# Fitting a nanobody to an immunoglobulin-like protein from Priestia

The site on this immunoglobulin-like domain-containing protein from Priestia mixes nonpolar and aromatic side chains with lysines and amides, spread over helices, strands and loops. A binder has to cover the greasy surface without leaving polar groups buried and unpaired. Nothing here was measured: all structures and binding effects were computational predictions.

Target sequence: MNTDGGTITLSAVSKKYDKTQFGFFVIQNNSTHTLTIPYENTADHLKDGKWYEVMLNGLEFPDKNVTLKPGKSFKQDIATPNYKVGKYRFVQHFKDENGKEYVLAAPFEIVWPSLKNVLGQFD

Starting nanobody: QVQLVESGGGLVQAGGSLRLSCAASGNISGLVIYGWYRQTPGSQRELVATIFFGYDGEAGNTNYVDSVKGRFTISGDNAKNTVYLQMSSLKPEDTAVYYCNLAQFRISTRKFLRYWGQGTQVTVSS

Computed backbone of the complex, before any changes:
Amino acid sequence: MNTDGGTITLSAVSKKYDKTQFGFFVIQNNSTHTLTIPYENTADHLKDGKWYEVMLNGLEFPDKNVTLKPGKSFKQDIATPNYKVGKYRFVQHFKDENGKEYVLAAPFEIVWPSLKNVLGQFD
Amino acid sequence: QVQLVESGGGLVQAGGSLRLSCAASGNISGLVIYGWYRQTPGSQRELVATIFFGYDGEAGNTNYVDSVKGRFTISGDNAKNTVYLQMSSLKPEDTAVYYCNLAQFRISTRKFLRYWGQGTQVTVSS
């Protein structure tokens, strides 16, 4: 996303996560703005070419914000074991110091773990 | 805390069929993998087939060892905690003790905790 003072990006660390992994998403502030980012985030499920908000059970977010100064990054995570297989986008809302609102999304996919990976994860 | 009971083994002529069942009981939830393994005397247990289940009854992929593809079918009903192995076109080399396995994913350790049944004998005569 371009701003009058540089770019702000949201990206998934990986395009795909299997059900045994945690998903990680990075917000990079390459702008001159200071951002206020809530821990709360959402995801949308892609179904038949349309996005639907995913209602995940059992996840709670701290009721607080992160201040993300110019040049800094912030990593969010999701617990992928709670997701069904499919295509998604991670959605993050935030504001800058002037109260301007932003929303960014990053696509990712949830897949079944490979049999090989499962065999390496036995306790 | 999880128990598995296999049934359906026995003696069958080559070319015949058997259906194995595995009934699981206990606290089973989340990402789980049922598997059928087999073992002959003097050998390690060999994976035969797997079926994955996720939350809310989501059914996942099945996998087979090459020697049984097209002849064996794994299926199951996660709501009933039961899986089956339909064995067709049986060969003498399929003779083994067949074991049911349940692997349950634990988020805290990122590992699967495994449970085994006691096994059921399958004998295929020529």

Residues are numbered sequentially along each chain, without an antibody numbering scheme. Mutations always refer to the binder, and each design was compared with the parent sequence, the best found up to that point.

1. When it came to I33->V/R110->F, predicted binding stayed about where it was. The smaller valine in CDR1 still touched target V118, and phenylalanine in CDR3 lay against target F22 as arginine had, while binder Y55 lost target P81. Both new side chains apparently just took over existing nonpolar contacts. Neither mutation was kept.

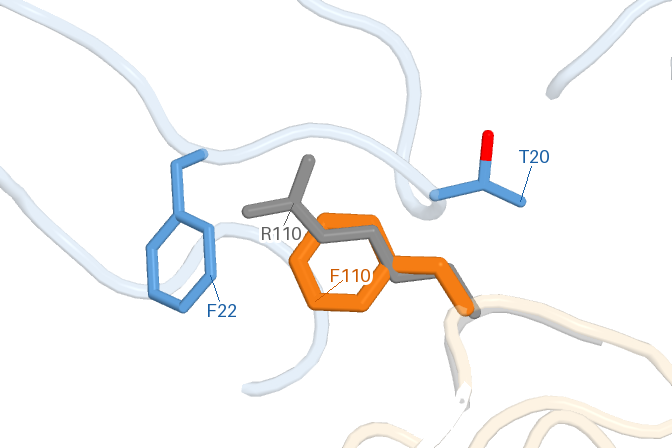
R110->F beside target T20 and F22, with the old side chain in gray, the new one in orange and target residues in blue. Each close-up shows one of several predicted models, with close polar atoms joined by dashes; a bond that most other predictions lack is treated as absent in the text.

2. For the I33->L/Y55->V variant, the interface was predicted to bind better. Leucine kept the contact with target V118, while valine in CDR2 retained target N82 but gave up the tyrosine's contact with P81. No contact was added, so the contacts did not explain the gain, and neither mutation could be credited alone. This design became the parent sequence.

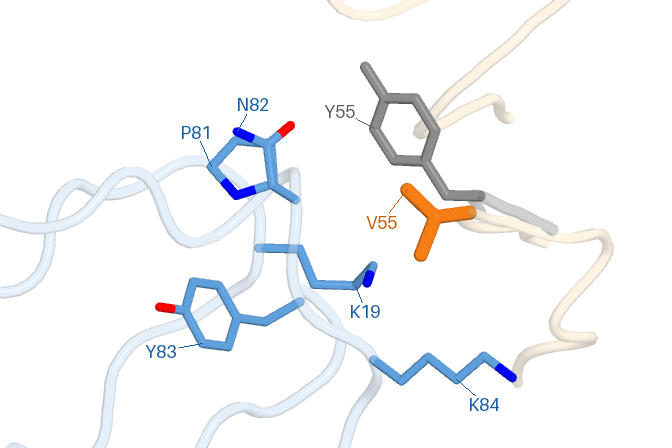
Y55->V among target K19, P81, N82, Y83 and K84.

3. With E58->D/F105->I, the binder's predicted hold loosened sharply. In the parent sequence, E58 in CDR2 formed a salt bridge with target K19, hydrogen-bonded to the V85 backbone and rested against K84 and W112. F105 in CDR3 covered target T20 and P81. Both replacements were smaller, but the variant could not be placed reliably on the target, leaving the cause open. It was discarded.

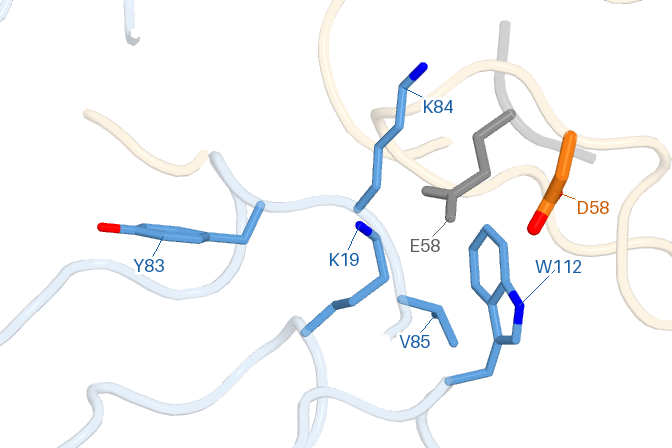
E58->D near target K19, K84, V85 and W112, with the variant laid onto the earlier design's pose.

4. E58->M/T109->Y came out as a large loss for predicted binding. Methionine removed the charge that had faced target K19, and tyrosine added bulk at a CDR3 position with no consistent target contact. Again the model found no trustworthy binding arrangement, so either mutation could have been responsible. Both were dropped.

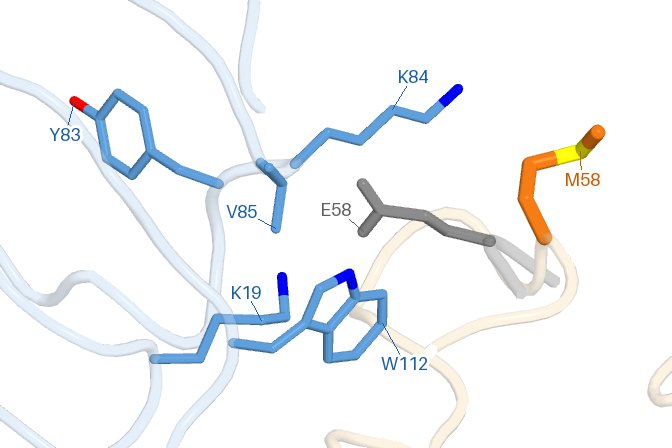
E58->M near target K19, K84, V85 and W112, superimposed on the earlier design's pose.

5. Following F112->R, predicted binding was greatly reduced. This CDR3 phenylalanine had nestled among target T20, V118, Q121 and F122, with backbone-to-backbone hydrogen bonds to Q121 and D123. Arginine hydrogen-bonded to Q121 and still touched F122, but lost T20, V118 and the backbone pairing. Binder F105 moved from target P81 toward V118 and F122, and binder L33 and V55 lost contacts. A flexible, charged chain probably substituted poorly for a ring in this largely nonpolar spot. F112 stayed.

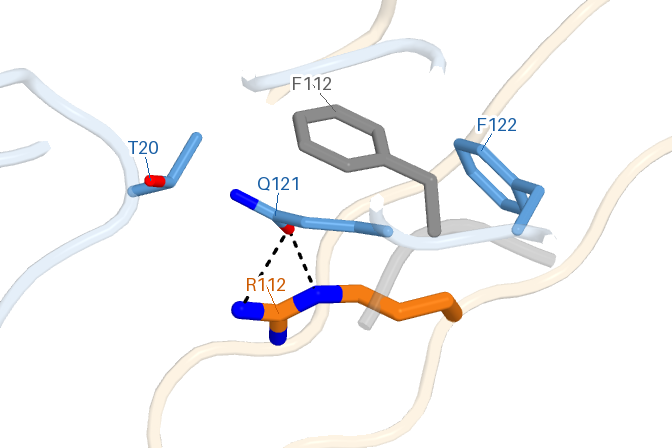
F112->R beside target T20, Q121 and F122, with the old binder laid onto the new pose.

6. As for F112->Y, computed binding got worse. Tyrosine preserved the phenylalanine's contacts and backbone hydrogen bonds, yet binder F105 lost target P81 and binder I107 lost target F22. The added hydroxyl may have been awkward to accommodate, disturbing the rest of CDR3. The mutation was rejected.

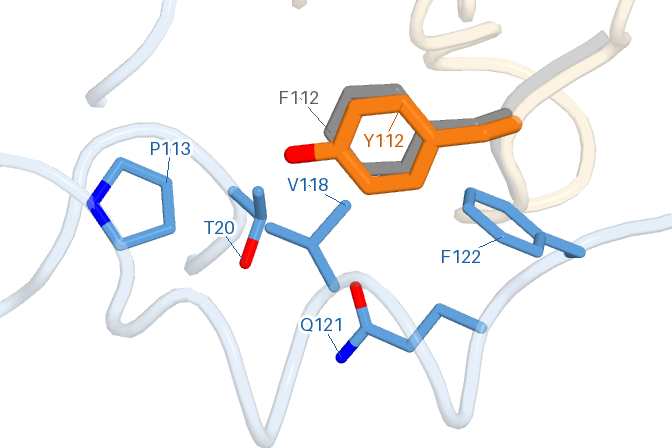
F112->Y among target T20, P113, V118, Q121 and F122.

7. For the G54->F variant, the modelled interface bound less well. This CDR2 glycine had only grazed target K19 and W112. Phenylalanine reached both, along with P81 and N82, but neighboring binder V55 lost N82. Extra contact was not enough, perhaps because the loop needed glycine's small size or backbone freedom. Glycine was retained.

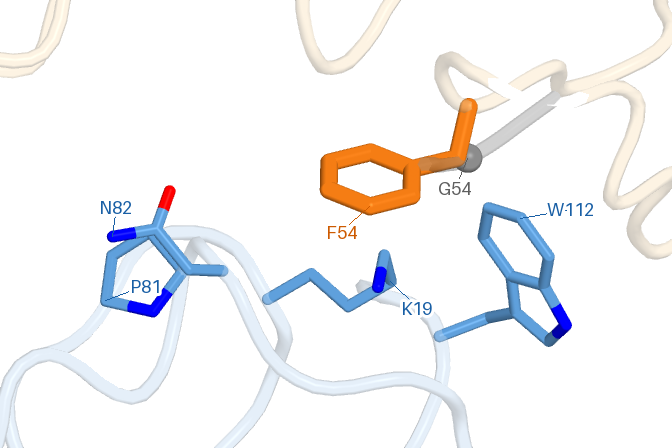
G54->F near target K19, P81, N82 and W112.

8. With T50->V, the predicted hold on the target was essentially unchanged. Both residues at this CDR2 position leaned on target L115, though binder L33 lost target V118 in the variant. Valine has nearly the shape of threonine, with a methyl in place of the hydroxyl, so shape may have mattered more than polarity here. The parent sequence stood.

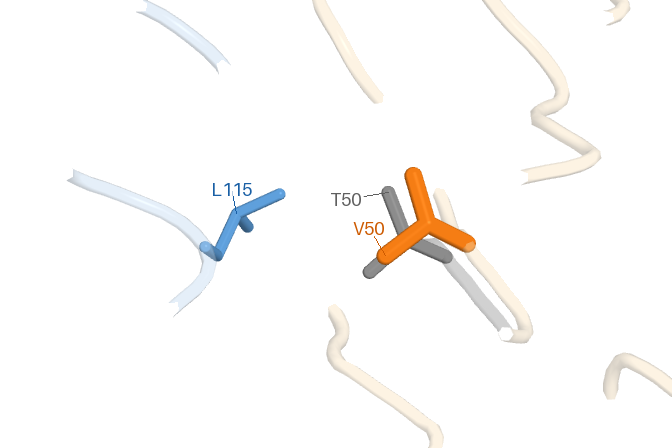
T50->V next to target L115.

9. F52->W/D56->Y, both in CDR2, amounted to a predicted loss for binding. Tryptophan met the same target residues as phenylalanine: W112, P113 and V118. Where aspartate had merely brushed target K84, tyrosine lay against it and hydrogen-bonded to the N82 backbone. However, binder L33, V55 and E58 lost target V118, N82 and K84, respectively. The two larger side chains may have crowded their neighbors, and the pair was set aside.

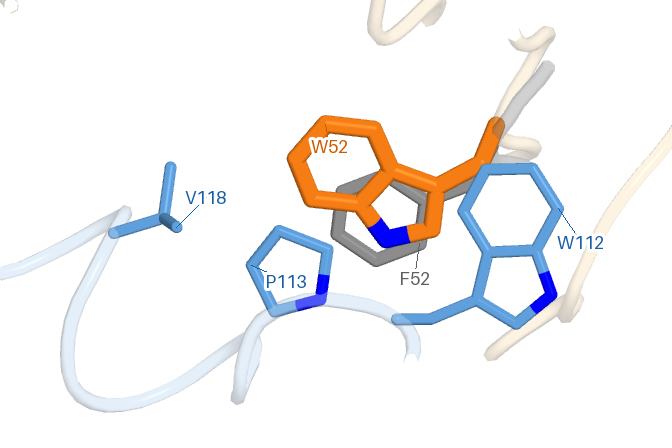
F52->W against target W112, P113 and V118.

10. Following V55->Y/T109->N, predicted binding was largely unaltered. The restored tyrosine only skimmed target P81, N82 and K84, whereas valine had sat against N82. Position 109 still had no lasting target contact, and binder I107 lost target F22. A large ring at 55 seemed to offer little, and neither mutation was carried forward.

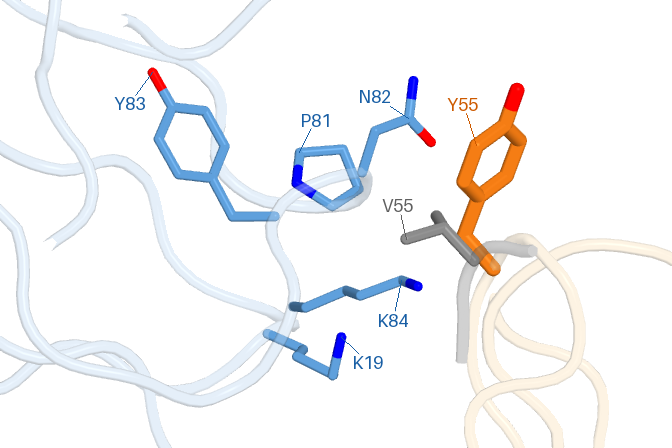
V55->Y near target K19, P81, N82, Y83 and K84.

11. When it came to V55->W/F112->L, predicted binding got much worse. Tryptophan gave up target N82 and hardly reached P81. Leucine touched target V118, F122 and D123, but lost T20, Q121 and the backbone hydrogen bonds, and nearby binder contacts rearranged. This was consistent with position 112 preferring an aromatic ring, although W55 could have contributed. The design was abandoned.

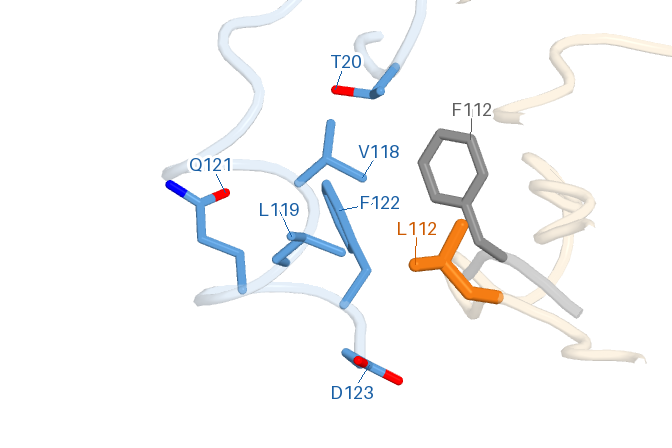
F112->L among target T20, V118, L119, Q121, F122 and D123.

12. For the E58->D/L113->I variant, the interface was computed to bind about as before. The shorter aspartate stayed against target K84 and W112, but lost the K19 salt bridge and the V85 hydrogen bond. Isoleucine in CDR3 gave up a marginal contact with target D123, and binder K111 lost Q121 and D123. The glutamate's polar bonds thus looked dispensable here, casting suspicion on F105->I in design 3, though it was never tested alone. The parent sequence was unchanged.

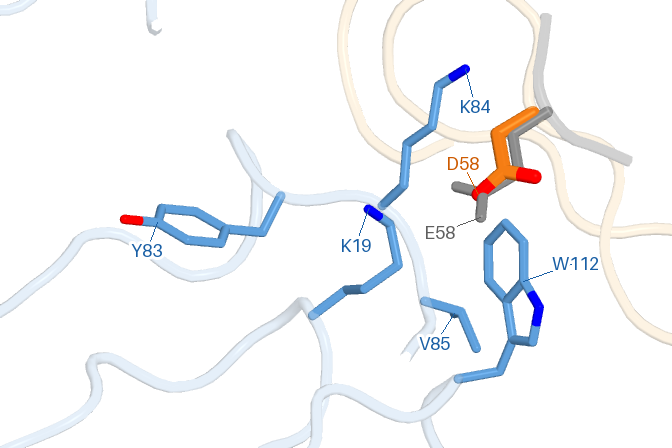
E58->D beside target K19, Y83, K84, V85 and W112.

13. With G30->N, the binder's predicted hold tightened. Glycine in CDR1 had made no steady contact, whereas asparagine hydrogen-bonded to target N82. Binder L31 gained target P113, F52 gained L115, and L33 moved from V118 to L115, while K111 let go of Q121 and D123. Amides can both donate and accept hydrogen bonds, so pairing two plausibly anchored this edge of the site. N30 joined the parent sequence.

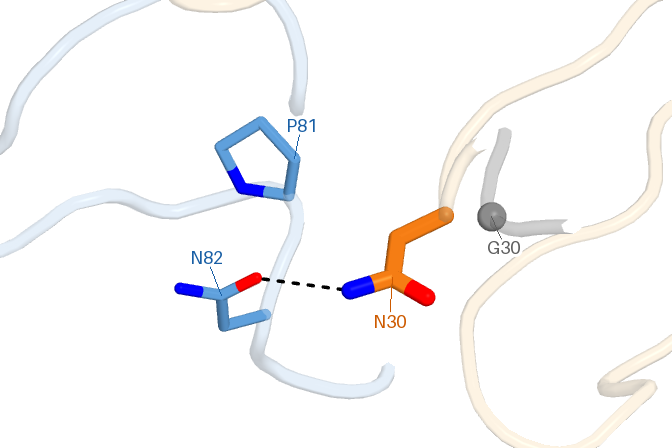
G30->N beside target P81 and N82.

14. F53->I/F112->W proved a gain for predicted binding. Position 53 in CDR2 made only glancing contact with target W112 before and after. At binder position 112, phenylalanine in the current parent had touched target T20, V118 and F122. Tryptophan gave up T20, kept the other two, and both touched and hydrogen-bonded to Q121. Binder L47 gained target L119 and I107 gained Q21, while L31 lost P113 and F105 lost P81. An indole offers a broad aromatic face and a hydrogen-bond donor, which may have suited this spot, but its effect was not isolated. Both mutations were kept.

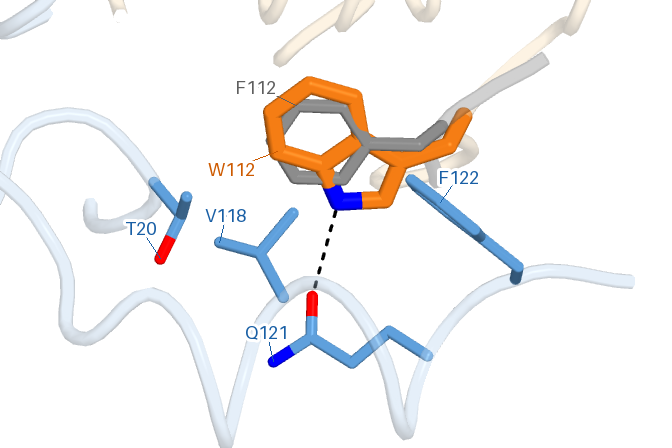
F112->W among target T20, V118, Q121 and F122.

15. Following L31->N, predicted binding was sharply reduced. This CDR1 leucine had rested on target K19 and W112. Asparagine instead hydrogen-bonded to the target P81 backbone, and the binder shifted position. Binder N30 lost target P81 and its bond to N82, and L33 traded L115 for F122. Nonpolar packing against the lysine chain and tryptophan ring had probably helped seat the loop. Leucine was retained.

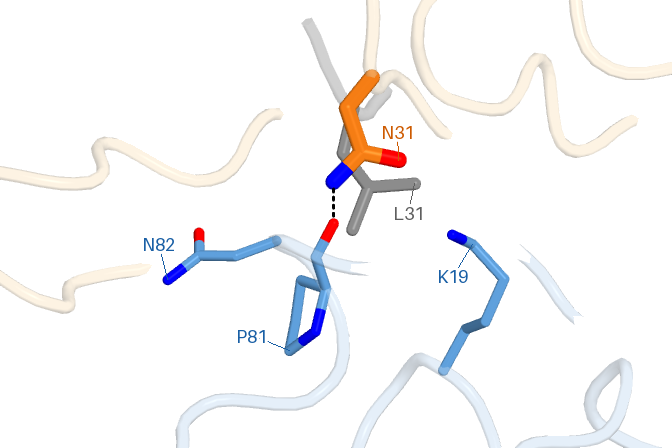
L31->N near target K19, P81 and N82, with the old binder laid onto the new pose.

The best overall was design 14, carrying G30->N/I33->L/F53->I/Y55->V/F112->W. It was predicted to bind far better than the starting nanobody, with a confidently modelled interface.

Final nanobody: QVQLVESGGGLVQAGGSLRLSCAASGNISNLVLYGWYRQTPGSQRELVATIFIGVDGEAGNTNYVDSVKGRFTISGDNAKNTVYLQMSSLKPEDTAVYYCNLAQFRISTRKWLRYWGQGTQVTVSS

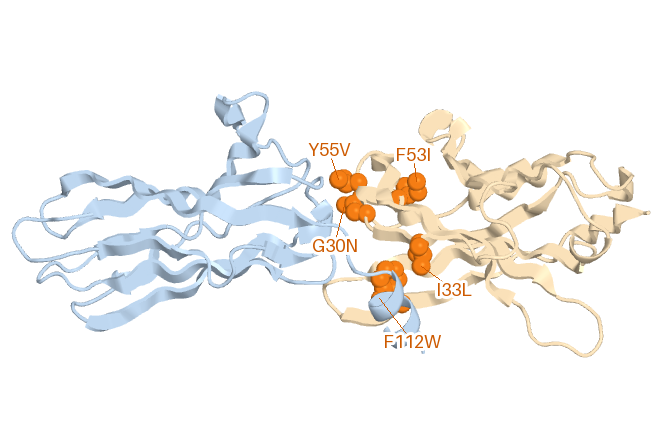
The final complex, with the target in pale blue, the binder in pale orange and side chains that differ from the start as orange spheres.

For this target, the predictions favored an aromatic ring at binder position 112 against target V118, Q121 and F122: phenylalanine or, in the best design, tryptophan. They also favored a nonpolar side chain at 31 against target K19 and W112, and an amide at 30 to pair with target N82. Binder L33, T50 and F52 covered target L115, while F105 and I107 lay along target T20 to F22. Binder E58 met target K19, although aspartate was tolerated in one pairing. The predictions argued against arginine or tyrosine at 112, asparagine at 31 and a bulky ring at 54, and, less certainly, against leucine at 112, a smaller side chain at 105 or enlarging 52 and 56 together. New hydrogen bonds were favored when the surrounding nonpolar packing largely survived.